# A helical minibinder against sigma-70 region 4

The target is region 4 of sigma-70 from Pseudonocardia.

Target sequence: MSETADPALGALRALGAQLDRTMAELTQARERVAELERLRAGGTSWHAIVEREDRPLIVEALARALDDLGAVGGRFRREEARALQREQVSITRIGKLFGVSRQRVSAILSDSR

Starting minibinder: PSLFDQFAAAGRELIARSDGMTYEETARELRRLLRDARRRMPKTPAGRRELRLVEALFRVYAYQVRAEFARRAQ

In silico complex, binder last:
Amino acid sequence: MSETADPALGALRALGAQLDRTMAELTQARERVAELERLRAGGTSWHAIVEREDRPLIVEALARALDDLGAVGGRFRREEARALQREQVSITRIGKLFGVSRQRVSAILSDSR
Amino acid sequence: PSLFDQFAAAGRELIARSDGMTYEETARELRRLLRDARRRMPKTPAGRRELRLVEALFRVYAYQVRAEFARRAQ
Repeated sequence: MSETADPALGALRALGAQLDRTMAELTQARERVAELERLRAGGTSWHAIVEREDRPLIVEALARALDDLGAVGGRFRREEARALQREQVSITRIGKLFGVSRQRVSAILSDSR
Repeated sequence: PSLFDQFAAAGRELIARSDGMTYEETARELRRLLRDARRRMPKTPAGRRELRLVEALFRVYAYQVRAEFARRAQ
């Protein structure tokens, strides 16, 4: 079955790929934090550490990765809801499956993205 | 092992055994682990930074749980 015929499946695969990328960024952020800790324990001043920190900053890189994950996860949620609606699952039932209100499901379904 | 490593392992183990659980049970247990992390992490600048990484990891785990349950429904 093609991803064009099943947009929720395509969005799920995109979510899987983004999860891999975001986990790699998190691992890298941990490694950079550990490196900064070693510099400080070795006697490097905080001023010198901050001045020499590579760009993008650890916080910025991780924040961007999490934003991308949120966008891809949001798309999957929308396509999943649309697929359930095509299968005649009521908005009330979709809300129970997602753990959100009916109003939130309606907002998800009305999003044009 | 660091607290980060302990919570990372606990989350992985939860996801691995989630095949015998409902989505709601799994999500609830994931939230319980995060609450425990917030309670146990030292309230120092270093501890707060480590907690932020645990929180980021658990956002990833939450999406992984959703993706796994979607795949199992196929």

The 74-residue binder lays its third helix across a largely nonpolar, helical face of the target. At one end, binder L53, A56 and L57 meet target M23, L26, R30, L62 and L66. Farther along, binder V60, Y63 and Q64 cover a stretch including target L15, L19, T22 and L69, and binder A70 reaches target L12 and F76. Binder D5 and R66 form salt bridges with target R30 and E80, respectively, while F4, in the binder's first helix, rests against target R30.

Every structure and outcome here is computed, and none is measured. Each mutant is made from the best design so far and compared with it.

## The middle of helix 3

R52F, Q64N and A67M together are a probable severe impairment. Binder R52 has no steady partner, Q64 rests on target L19, and A67 grazes target L12, L15 and L19. The mutant cannot be placed reliably on the target. Methionine may be too long for position 67, but the edits cannot be judged separately.

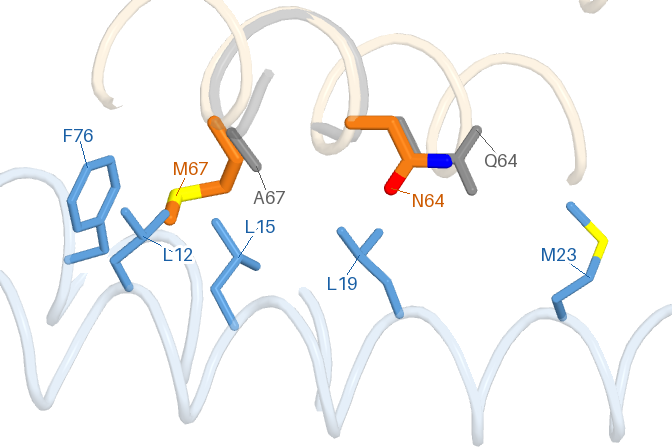
A67M and Q64N, laid onto the earlier pose near target L12, L15 and L19, with old side chains gray, new ones orange and target residues blue. In every panel, a dashed line is a polar contact in that particular model; the description keeps to bonds found in a majority of the models.

V60F is predicted to be very detrimental to binding. The binder's valine fits against target T22 and M23, whereas phenylalanine leaves the binding mode uncertain. The ring probably needs more room than the facing helices allow.

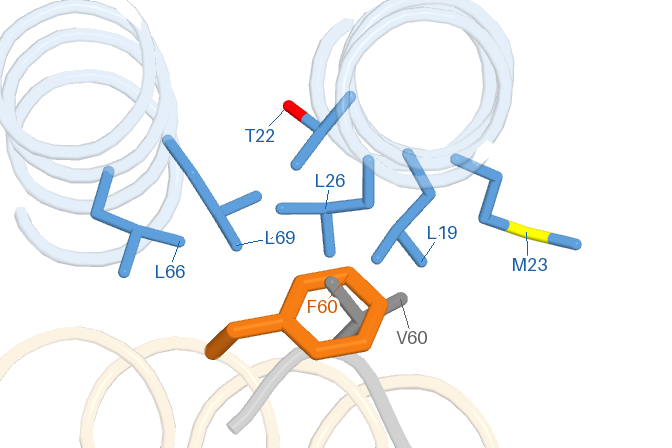
V60F among target L19, T22, M23, L26, L66 and L69.

The V60L mutant is expected to bind far less avidly than the best design so far. Leucine keeps the aliphatic character of the side chain facing target T22 and M23, yet no dependable pose emerges. Even one extra carbon, with branching farther from the backbone, appears too much here.

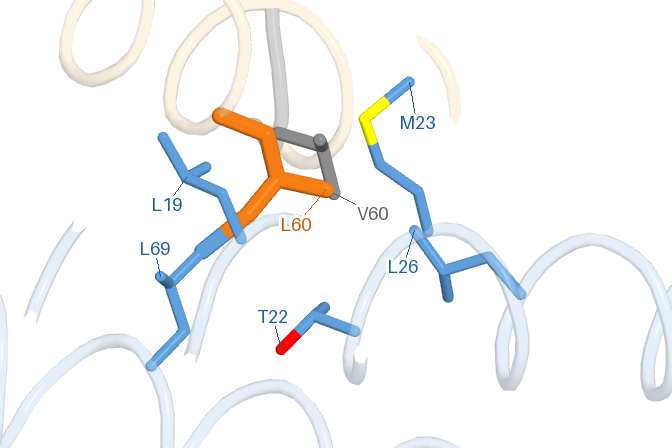
V60L beside target L19, T22, M23, L26 and L69.

## The far end of helix 3

A70V behaves in the model as a badly compromised binder. Alanine touches both target L12 and F76, while valine keeps only F76, and binder A56 picks up target L26 elsewhere. The branched side chain may shift the helix out of a close fit. The starting design is retained.

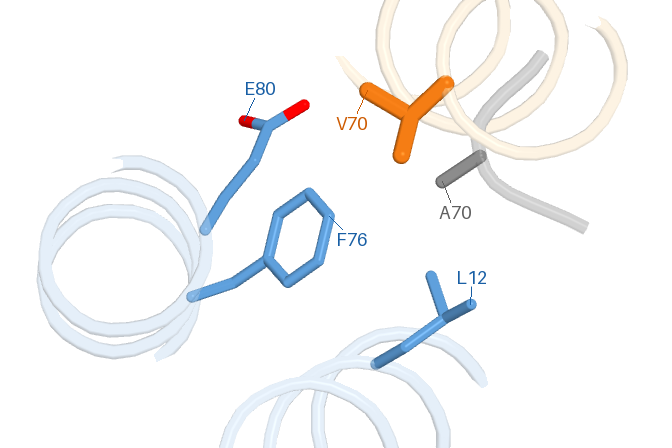
A70V with target L12, F76 and E80.

With R71P, predicted binding drops steeply. Binder R71 only brushes target L12 and G16, but the mutant has no reliable pose. Proline lacks a backbone amide hydrogen and may distort the helix right beside A70.

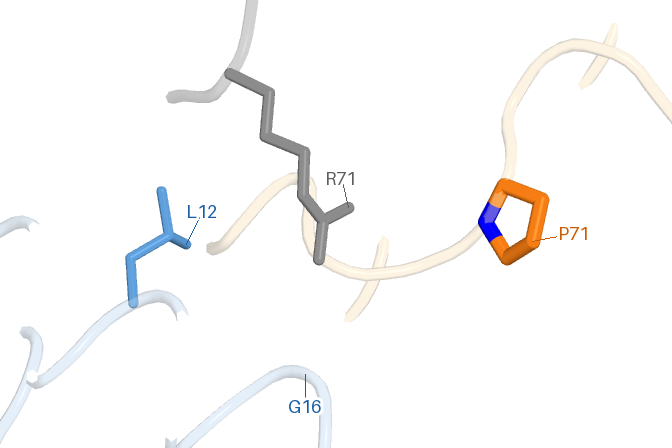
R71P, laid onto the earlier pose near target L12 and G16.

## The length of helix 3

R49P, Y63F and Q64K together are a probable improvement. Binder F63 keeps the tyrosine's contacts with target L15, L69 and G73, and K64 lies on target L19 as glutamine did. P49 has no steady partner in this model, where arginine grazed target W46, and binder L53 gains target A29 and V33.

Losing a hydroxyl may suit the nonpolar site at 63, and proline is more easily accommodated near a helix's beginning than deep within it. No edit can be credited alone, and all three are carried forward.

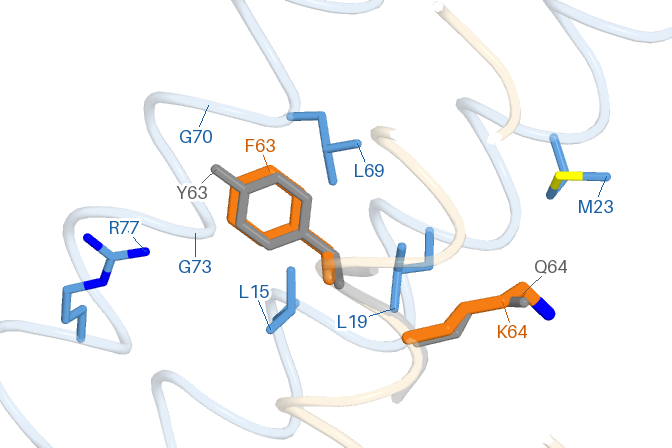
Y63F and Q64K with target L15, L19, L69 and G73.

R66E is expected to be detrimental to binding. In the current model, binder R66 has no steady contact, while glutamate forms a salt bridge with target R77. The new pair does not explain the decline, although nearby target E80 may repel the added negative charge. Arginine stays.

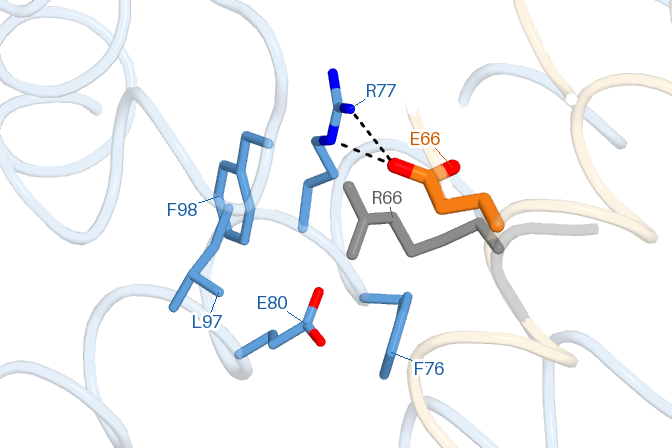
R66E near target F76, R77 and E80.

## The N-terminus and the central hydrophobic patch

The S2T mutant is predicted to bind more avidly than the best design so far. Serine and threonine in this binder loop both make only glancing contact with target R30, so the contacts offer no explanation. Threonine might steady the start of the first helix. T2 is carried forward.

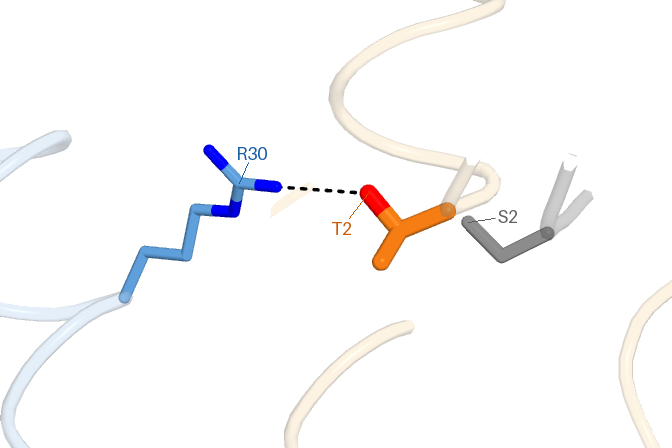
S2T beside target R30.

The mutant combining F4H, R59F and F63Y behaves in the model as a much poorer binder. Binder H4 hydrogen-bonds to target R30 but gives up phenylalanine's contacts with target M23 and L26. F59 adds target L69 to the L66 contact that arginine made, while Y63 loses target L19, which F63 now reaches. Lost nonpolar packing may outweigh the gains, though no edit is isolated.

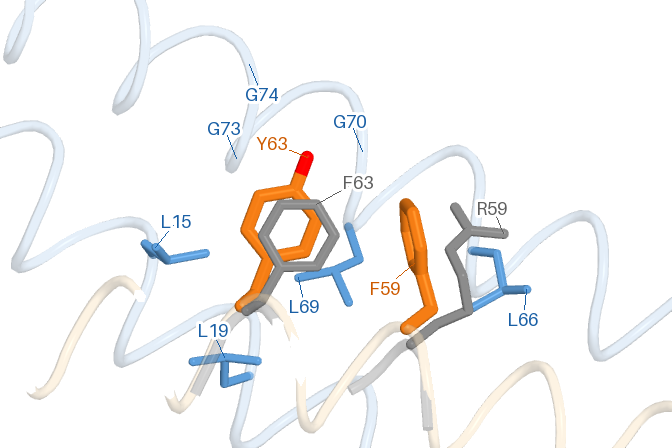
F63Y and R59F with target L15, L19, L66, L69 and G73.

## The near end of helix 3

Given L53Y, predicted binding falls sharply. The binder's leucine nestles among target A29, R30, V33 and L62, and with tyrosine the complex has no convincing arrangement. A rigid ring with a polar tip probably fits this recess poorly.

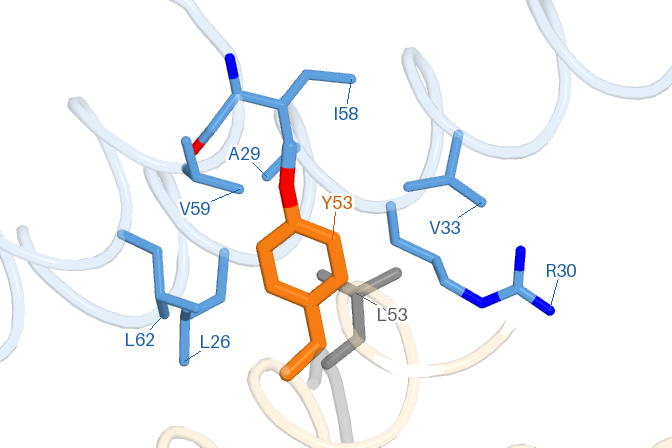
L53Y among target L26, A29, R30, V33 and L62.

A46R is a probable major impairment. Neither residue touches the target consistently, but two contacts of the best design so far disappear: binder F4 with target L26, and binder P49 with target V33. The effect seems indirect, perhaps a change in how the binder's helices sit.

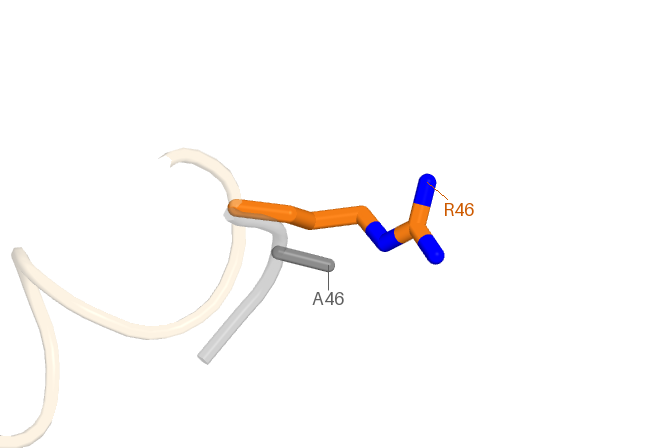
A46R, with no target residue close enough to be drawn.

## The leucine-rich face

F63Q is predicted to be strongly detrimental to binding. The binder's phenylalanine spans target L15, L19, L69 and G73, and replacing it leaves no trustworthy pose. Glycine's lack of a side chain lets a ring approach closely among the leucines, and a flexible, polar glutamine presumably cannot fill that space as well.

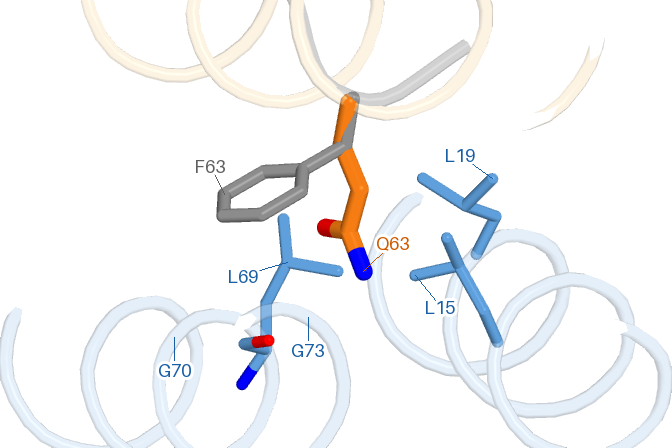
F63Q, laid onto the earlier pose near target L15, L19, L69 and G73.

The A56V mutant is expected to bind much less avidly than the best design so far. Valine adds target L62 to alanine's contacts with target L26 and L66, and binder R52 also reaches L62. However, binder L53 loses target V33, and binder A70 loses target L12. Extra bulk at one point seems to unseat the helix at both ends.

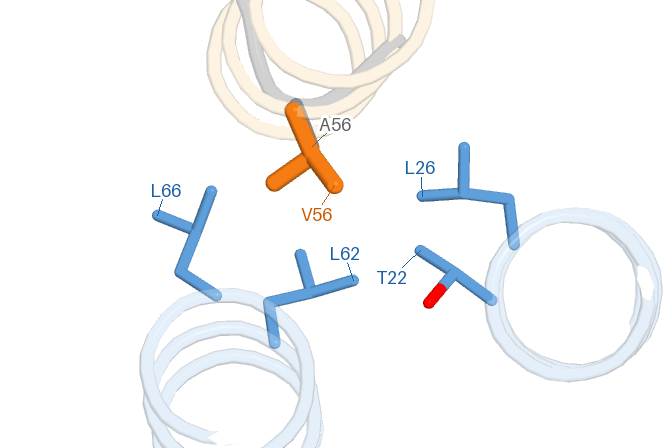
A56V with target T22, L26, L62 and L66.

The mutant carrying T2S, R17E and F63Q behaves in the model as a severely weakened binder. Binder T2 only skims target R30 and R17 has no steady partner, but F63 is central to the interface. The pose becomes uncertain, as with F63Q alone, so that edit could suffice to explain the result.

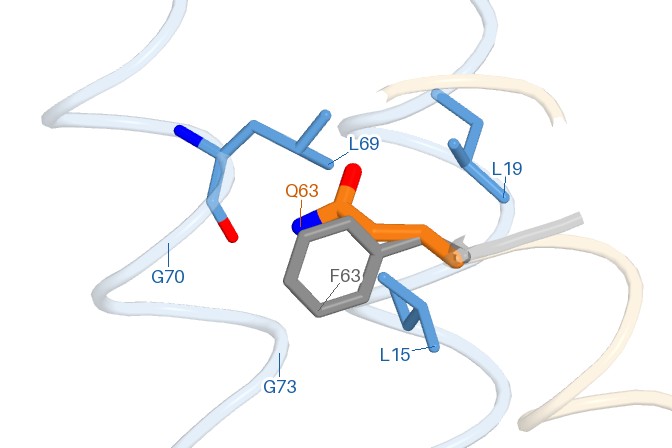
F63Q in the combined mutant, laid onto the earlier pose near target L15, L19 and L69.

With V60A, F63R and K64Q, predicted binding plunges. The binder adopts a different pose, in which position 60 trades target T22 for M23 and position 64 loses target L19. R63 lies away from the leucines, near the like charge of target R30. Replacing the ring with a charge is a plausible cause, though the other edits may contribute.

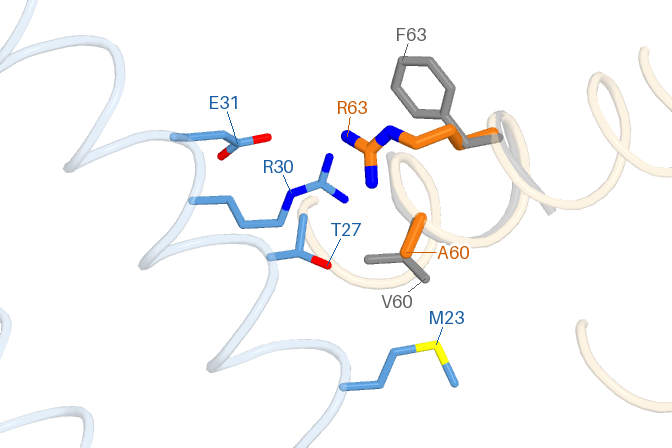
F63R and V60A, with the old binder laid onto the new pose, near target M23, T27, R30 and E31.

## The rim and core of the interface

A70R is a probable large impairment. Arginine makes a salt bridge with target E80 but abandons alanine's contacts with target L12 and F76. As with valine, a larger residue seems to spoil a close nonpolar fit, and the charge pair evidently does not compensate.

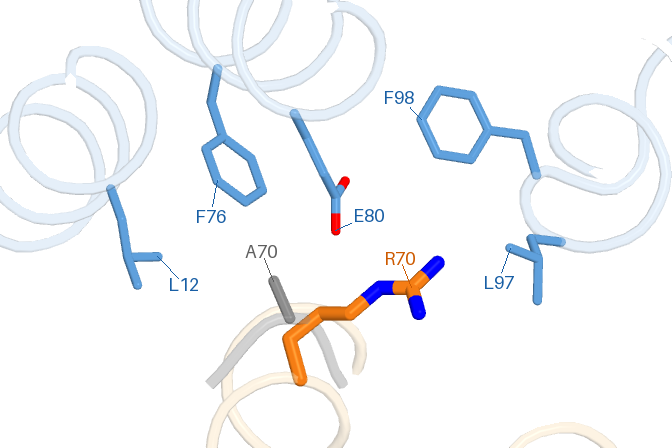
A70R with target L12, F76 and E80.

R59I, V60K and K64H together are expected to be highly detrimental to binding. The original binder residues lie on target L66, T22 and L19, respectively, and the mutant finds no reliable placement. Lysine at 60 is a natural suspect, since it adds charge and length where leucine and phenylalanine already fare poorly.

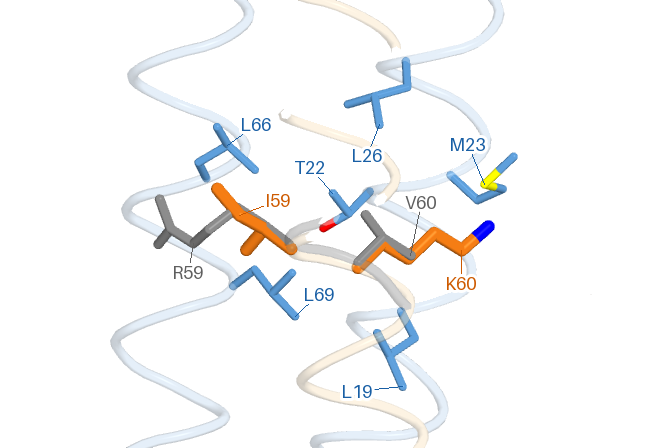
V60K and R59I, laid onto the earlier pose near target L19, T22, M23 and L66.

The mutant with A46L, R59P and Q74Y is predicted to bind far less avidly than the best design so far. Binder A46 has no steady partner, R59 rests on target L66, and Q74 just reaches target D6. No credible pose remains. Proline probably disrupts the middle of the binding helix, although enlarging A46 may also matter.

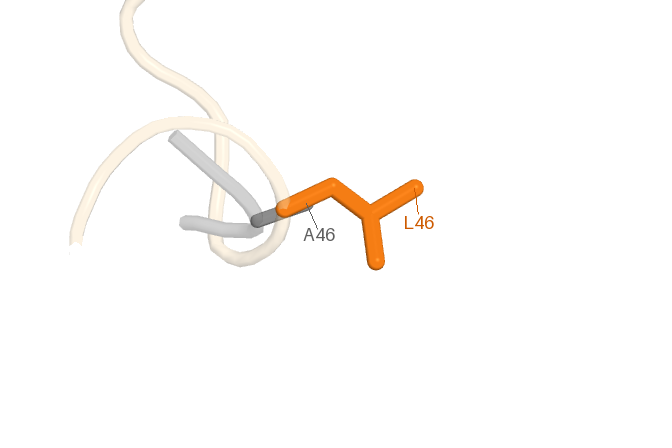
A46L, laid onto the earlier pose, with no target residue close enough to be drawn.

## The interface as a whole

The best design overall carries S2T, R49P, Y63F and Q64K. It is predicted to bind far better than the starting design, and its interface is modelled with confidence.

Final sequence: PTLFDQFAAAGRELIARSDGMTYEETARELRRLLRDARRRMPKTPAGRPELRLVEALFRVYAFKVRAEFARRAQ

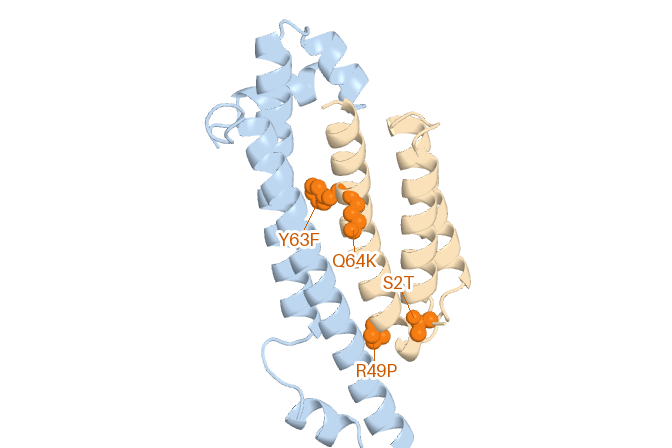
The final complex, with the target pale blue, the binder pale orange and side chains that differ from the start as orange spheres.

The predictions favor an unbroken helix whose nonpolar side chains match the available space. Binder position 63 wants an aromatic ring against target L15, L19, L69 and G73, with phenylalanine in the best design. Leucine suits position 53, compact valine suits 60, and alanine suits 56 and 70. Binder F4 and L57 cover target M23 and L26, though neither is tested alone.

Around this core, binder R59 and K64 lie on target leucines, and D5 and R66 pair with target R30 and E80 in the final model. Threonine is preferred to serine at binder position 2, and alanine to arginine at 46. The predictions disfavor added bulk at 53, 56, 60 or 70, glutamine or charge at 63, and proline in the middle or far end of the helix. They also warn against buying a new salt bridge or local contact at the cost of packing elsewhere.